Client: What is the target, and where does the binder sit on it?

Consultant: It is a transcriptional regulator from Verrucomicrobiota, possibly just one domain. A nanobody covers a site made of loops, strands and a helix. Every structure and outcome here is predicted by a model, with no binding measurements behind it.

Client: This is the target sequence: MITLGTTLRCNLPPRHIWVVLSDPQRTGGDILMVNMTSLTEECVDDLCVLGPEDFDLLTHKTTVAYSRHRAGPIAGLQGLIDNGSFSVVKPVARAMLLKILDGARKSPQLPAARKALLG

And this is the starting nanobody, numbered sequentially along its chain: QVKLQESGGGLVQPGGSLRLSCASSVPIFKNYDVGWYRQAPGKQRELVAGIDSGGSTDYADSVKGRFTISRDDAKNTVFLQMNSLTTEDTAVYYCNAVKITGFDLEKYWGQGTQVTVSS

The two are predicted to dock like this:
Amino acid sequence: MITLGTTLRCNLPPRHIWVVLSDPQRTGGDILMVNMTSLTEECVDDLCVLGPEDFDLLTHKTTVAYSRHRAGPIAGLQGLIDNGSFSVVKPVARAMLLKILDGARKSPQLPAARKALLG
Amino acid sequence: QVKLQESGGGLVQPGGSLRLSCASSVPIFKNYDVGWYRQAPGKQRELVAGIDSGGSTDYADSVKGRFTISRDDAKNTVFLQMNSLTTEDTAVYYCNAVKITGFDLEKYWGQGTQVTVSS
């Protein structure tokens, strides 16, 4: 079941980890999700930097890419899971989810309409 | 309607290099992820390399360090630089663009270009 904190691996390149940042019961079925990508000096997303100490699946310093967020109806994301484009993996720990949500609320890379979907 | 045209394939000796191009009839920098796939006779089509609209790249393990994907926004073109070629790289190479609207994906394929690595 897709819900707040659902964690996905994208099977299409680039094969990033994604985290759902919205509760579809609260939003009426609208999903917001973000990915994790390699931290570079050119990266505009620098509010939630993570490493292997935060999440076992990370092998290096990583940032949450709020600038690359996706949003849409839950049925669309379910379709991508059903056709194998995304796979559900072990969810991020609650502490990490809260850290990612805090960054999302502060990020200038998320428009107000997207921030309304958080939590 | 997105139309993709590959070019740059041909016959090359082992150890050689080729540069493939994928030209698009429309701008492919916003809302599109682009990938190169290949298919050898009797085998399934496999991912070679991908690049998203933000420039993040991904590579199949078999080509890491030898192949480089890049994009030229002004020319609406994605490139695949292939170095240190071996006979195992012989295949038809296909360009694929995926238009992303929330969680809706529309896939467009080129016709392919033959790469043959032979003595």

How do they meet?

Consultant: The binder's CDR2 lies against the target's Pro14, Arg15, His16 and Arg68. In CDR3, Phe103 rests on the target's Ile31, Met33, Arg70 to Pro73, Gly76, Leu77 and Leu80.

Client: What does the binder mutation Ser53Val do in CDR2?

Consultant: It is predicted to weaken binding. Ser53 hydrogen-bonds to the target's Arg68, and valine has no hydroxyl to do so. That may be the cause, though the variant has no reliable pose to inspect.

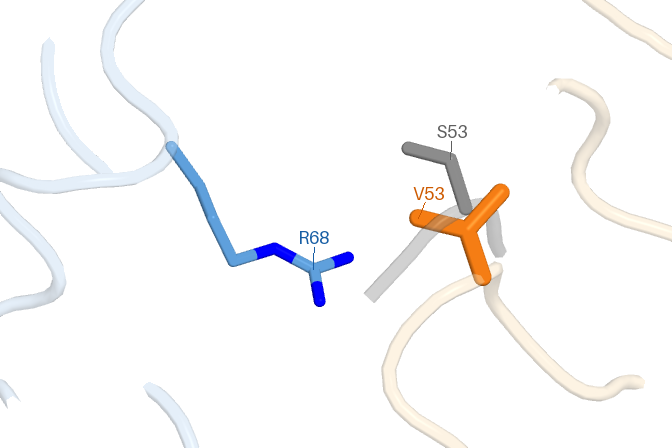
Ser53Val beside the target's Arg68, with the old side chain gray, the new one orange and target residues blue. The close-ups each come from a single predicted structure, whose polar contacts are dashed; the text follows the consensus of the predictions, so the two can differ.

Client: What about Asp33Thr in CDR1 with Gly102Ser in CDR3?

Consultant: The pair is computed to be unfavorable. Asp33 grazes the target's Pro13, Arg68 and Arg70, while Gly102 brushes Arg70 and Ala71. Removing an acid near arginines could hurt, but the new complex is uncertain and neither mutation can be singled out.

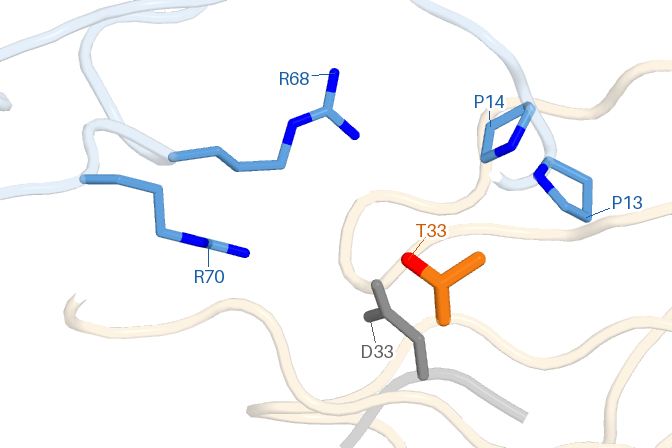
Asp33Thr with the target's Pro13, Pro14, Arg68 and Arg70.

Client: And Gly50Asn in CDR2?

Consultant: Predicted affinity is lower. Gly50 only skims the target's Pro13, and the model cannot settle on a placement with asparagine. There may be little room for a side chain.

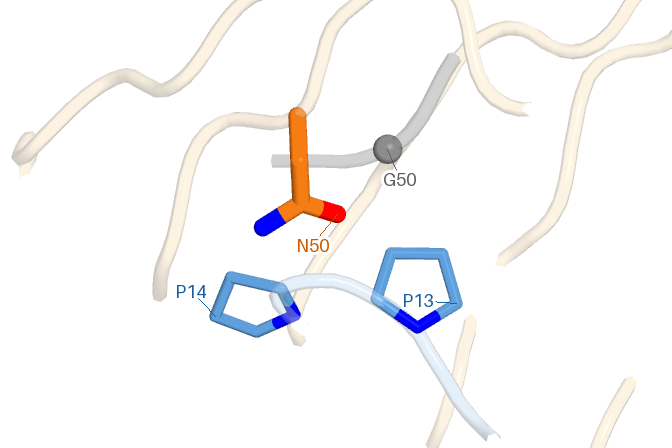
Gly50Asn near the target's Pro13 and Pro14.

Client: How does Gly50Asp compare with the starting design?

Consultant: It is expected to be a weaker binder, again without a dependable pose. Both the amide and the acid fare poorly, which suggests that added bulk or polarity is unwelcome beside the target's nonpolar Pro13.

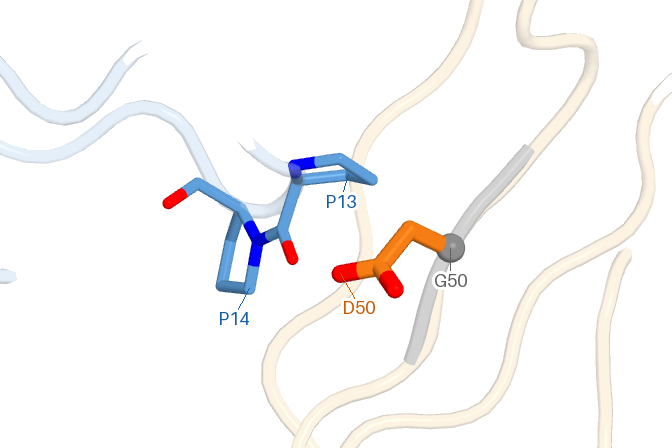
Gly50Asp laid onto the earlier design's pose, with the target's Pro13 and Pro14.

Client: What happens with Gly102Ile?

Consultant: The predicted effect is negative. Glycine's light touch on the target's Arg70 and Ala71 gives way to an unresolved arrangement. A branched, hydrophobic side chain may suit this part of the loop poorly.

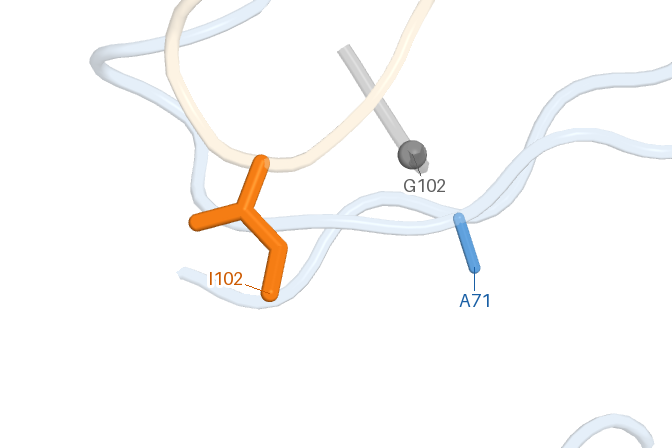
Gly102Ile laid onto the earlier design's pose, beside the target's Ala71.

Client: What about Ser53Ala together with Phe103Gln?

Consultant: That combination is predicted to weaken binding, and its pose is unclear. It removes the hydroxyl that bonds to the target's Arg68 and puts a polar amide in place of the ring lying on Ile31, Met33, Leu77 and Leu80. Either loss could matter.

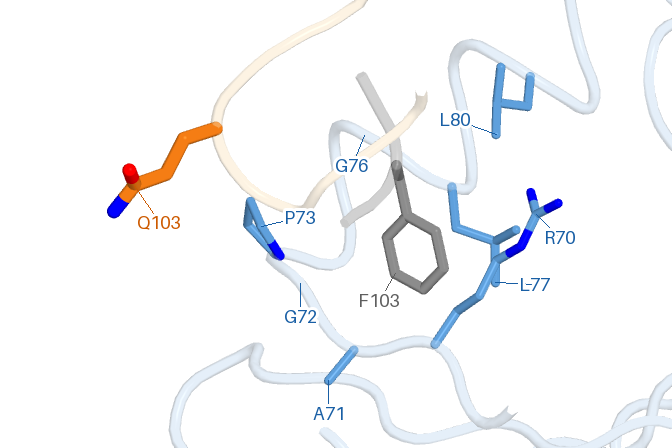
Phe103Gln laid onto the earlier design's pose, with the target's Arg70 to Pro73, Gly76, Leu77 and Leu80.

Client: And Thr57Leu in CDR2?

Consultant: It is computed to be unfavorable. Thr57 has only marginal contact with the target's Pro14, and leucine yields no trustworthy complex, so the contacts leave this unexplained.

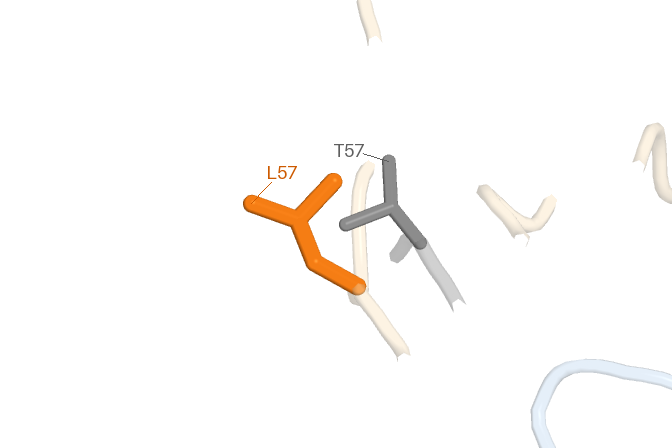
Thr57Leu, with no target residue close enough to be drawn.

Client: What does Ile100Val do in CDR3?

Consultant: Predicted affinity is higher, and this becomes the working design. Valine leans on the target's Arg70 as isoleucine does, and the backbone of the binder's Gly102 gains a hydrogen bond to that arginine. The smaller side chain may let the loop settle differently.

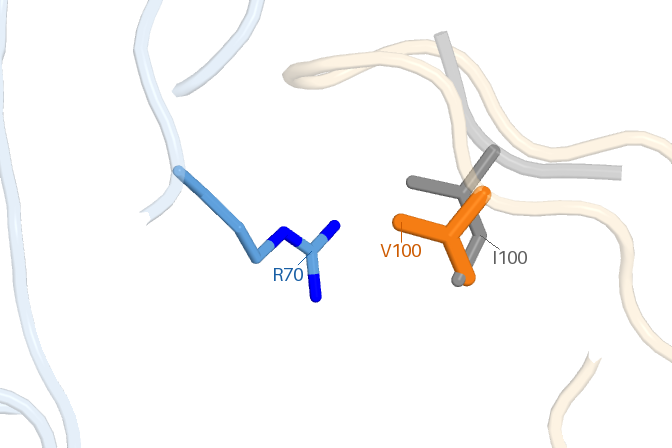
Ile100Val beside the target's Arg70.

Client: On that background, what about Gly102Lys?

Consultant: It is expected to be a much weaker binder. Gly102 has its backbone bond to the target's Arg70, whereas the lysine variant cannot be placed with confidence. Lysine might disturb that local arrangement.

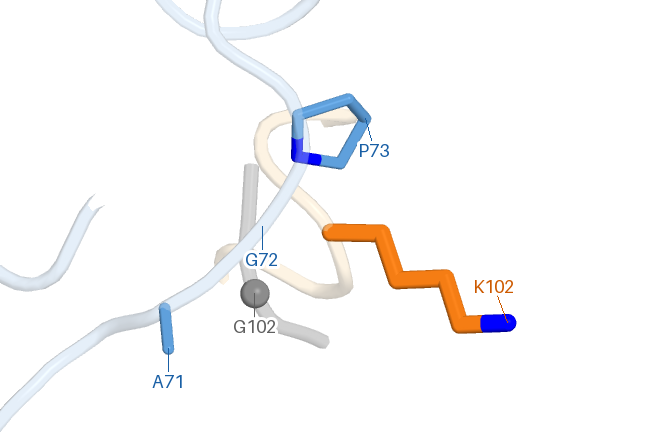
Gly102Lys with the target's Ala71, Gly72 and Pro73.

Client: How do Asp58Ala and Tyr59Gly fare together in CDR2?

Consultant: Their predicted effect is strongly negative, and no clear pose emerges. Asp58 lies against the target's Pro14 and Arg15, forming a salt bridge with Arg15 and a hydrogen bond to its backbone. Tyr59's own backbone also bonds to Arg15. Alanine removes the charge and glycine may loosen the chain, but their shares cannot be separated.

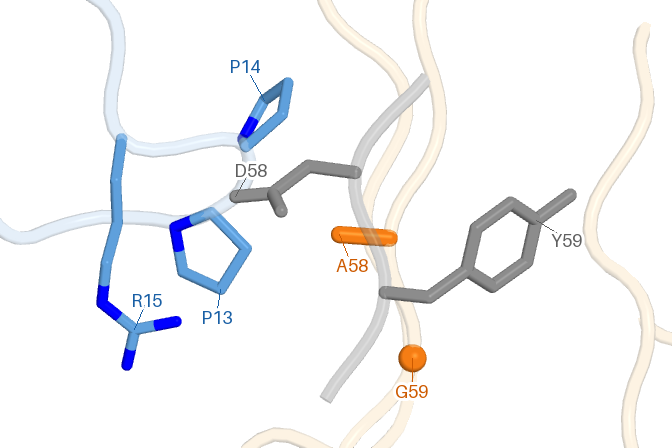
Asp58Ala and Tyr59Gly with the target's Pro13, Pro14 and Arg15.

Client: And Thr101Glu in CDR3?

Consultant: Predicted affinity is lower. Thr101 has no lasting contact with the target, and the glutamate variant's placement is uncertain, so the contacts offer no reason.

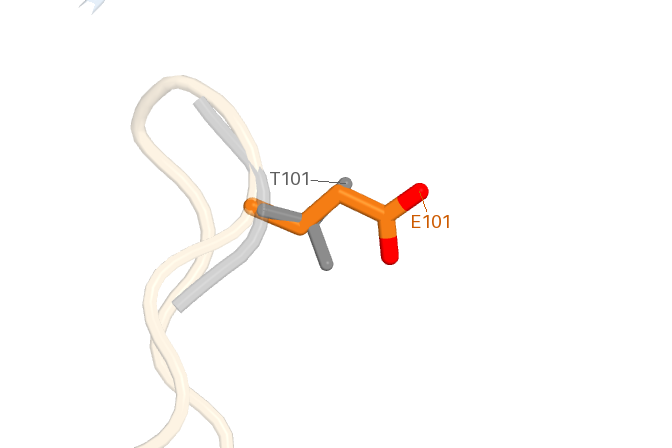
Thr101Glu, with no target residue near enough to be shown.

Client: What about Leu105Phe, also in CDR3?

Consultant: It is computed to be highly unfavorable. Leu105 nestles against the target's Leu80, and phenylalanine leaves the complex poorly defined. Both are hydrophobic, so the ring's size or rigidity may be the problem.

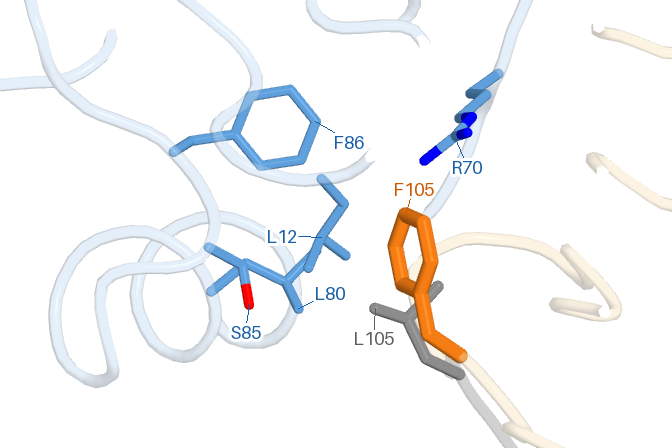
Leu105Phe with the target's Leu12, Arg70, Leu80, Ser85 and Phe86.

Client: What happens when Val100Trp is combined with Thr101Glu?

Consultant: The pair is predicted to strengthen binding, and both enter the working design. Valine touches only the target's Arg70, while tryptophan also reaches Leu12, Leu80 and Phe86, a hydrophobic surface suited to a broad ring. Glu101 still has no steady partner.

Elsewhere, the binder's Asp33 gains a salt bridge with Arg70, and its Asp52 a hydrogen bond to His16. Gly102 loses its bond to Arg70, and Leu105 its contact with Leu80. Since Thr101Glu alone is computed to be unfavorable, tryptophan probably supplies the gain.

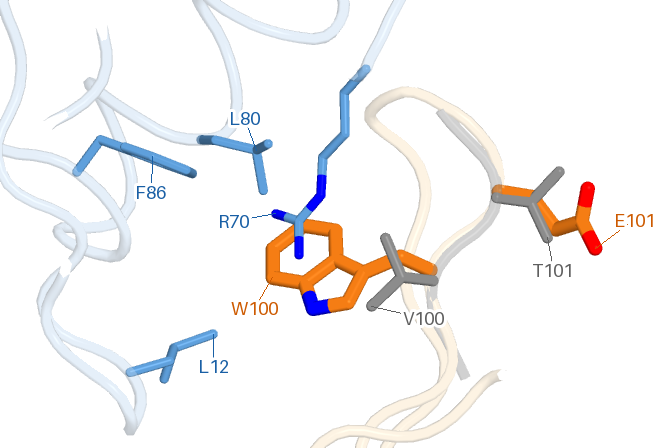
Val100Trp and Thr101Glu with the target's Leu12, Arg70, Leu80 and Phe86.

Client: What does Asp58Tyr do from there?

Consultant: Predicted affinity is far lower, with no convincing pose. Tyrosine cannot replace the aspartate's salt bridge to the target's Arg15, and its bulk may disrupt the hydrogen bond to that residue's backbone. This round isolates position 58 and suggests that a compact acid matters there.

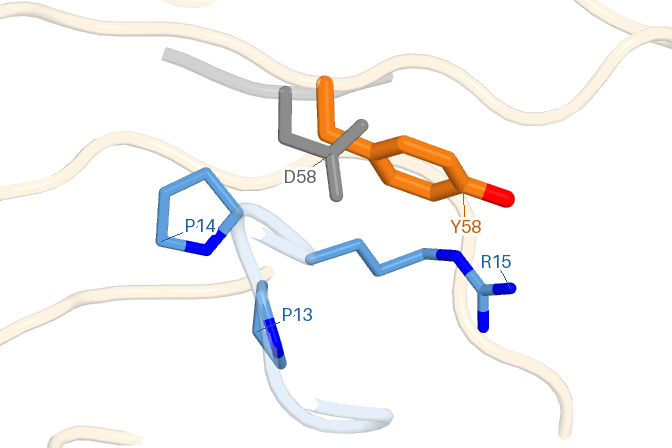
Asp58Tyr with the target's Pro13, Pro14 and Arg15.

Client: And Gly102Arg?

Consultant: The predicted effect is positive, so it joins the working design. Where glycine only brushes the target's Arg70 and Ala71, arginine forms a salt bridge with Asp30. The binder's Val98 now meets Leu12, and Trp100 extends to Trp18 and Met33. In exchange, the binder's Asp52 loses its hydrogen bond to His16 and salt bridge with Arg68, and its Lys107 leaves Leu12.

Charge alone may not explain this, given the earlier lysine result. Arginine's reach and flat guanidinium group could matter, as could the neighboring Trp100 and Glu101, which the other variants at 102 lack.

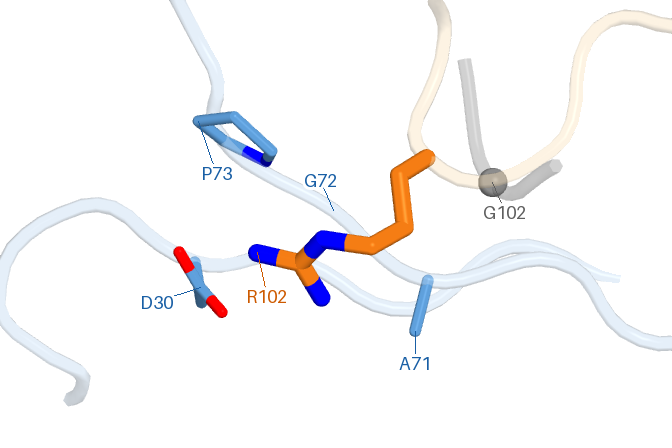
Gly102Arg with the target's Asp30, Ala71, Gly72 and Pro73.

Client: What about Asp52Met in CDR2?

Consultant: It is expected to be a much weaker binder. Aspartate rests on the target's Pro14, and methionine touches His16 and Arg68 as well. However, the binder loses the hydrogen bonds from Ser56 to His16 and from Tyr59 to Arg15, along with Phe103's contact with Arg70. The longer, nonpolar side chain may push a polar network out of alignment.

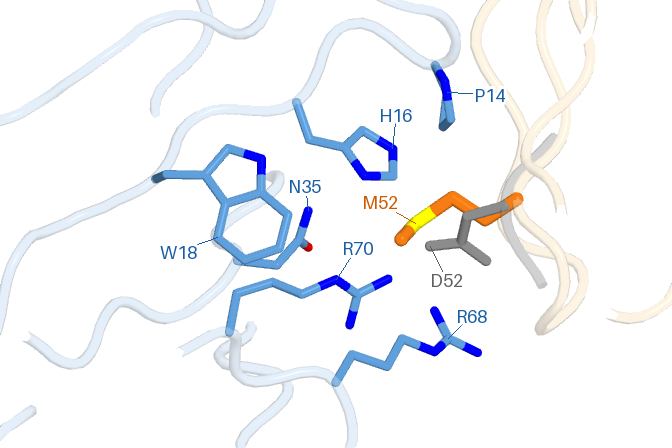
Asp52Met with the target's Pro14, His16, Trp18, Asn35, Arg68 and Arg70.

Client: Which design comes out best overall?

Consultant: The one carrying Ile100Trp, Thr101Glu and Gly102Arg. Its predicted affinity is far higher than the starting design's, although the modelled interface is only moderately confident. Its sequence is: QVKLQESGGGLVQPGGSLRLSCASSVPIFKNYDVGWYRQAPGKQRELVAGIDSGGSTDYADSVKGRFTISRDDAKNTVFLQMNSLTTEDTAVYYCNAVKWERFDLEKYWGQGTQVTVSS

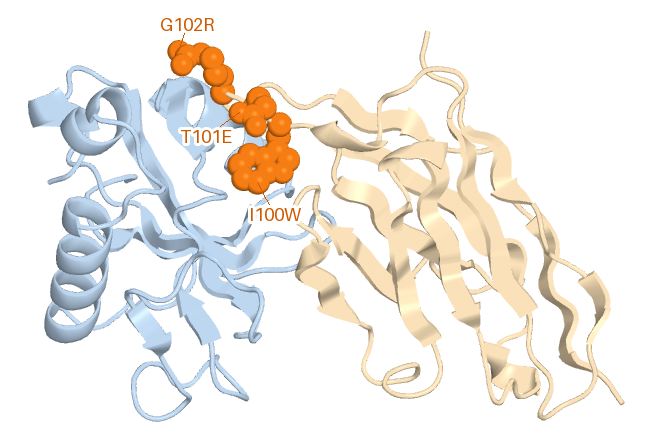
The whole final complex, with the target pale blue, the binder pale orange and side chains that differ from the start as orange spheres.

Client: So what does this target want from a binder?

Consultant: The predictions favor aromatic packing in CDR3. Trp100 covers the target's Leu12, Trp18, Met33, Arg70, Leu80 and Phe86, while Phe103 spans the patch from Ile31 and Met33 to Leu77 and Leu80, though it is never mutated alone. Leu105 again touches Leu80 in the final model, and the framework's Tyr37 and Leu47 lie against the target's Pro13.

Around that core, they favor matched charges and small polar groups: the binder's Asp58 with Arg15, Asp33 with Arg70 and, in this loop context, Arg102 with Asp30. Ser53 bonds to Arg68, Ser56 to His16 and the target's Thr37, and Tyr59's backbone to Arg15. Glu101 shows no benefit of its own.

They argue against asparagine or aspartate at binder position 50, methionine at 52, valine at 53, leucine at 57, tyrosine at 58 and phenylalanine at 105, and against isoleucine or lysine at 102 in the backgrounds tried. Extra bulk is favored where it finds hydrophobic surface, as at 100, while CDR2 fares best with its small and polar residues intact.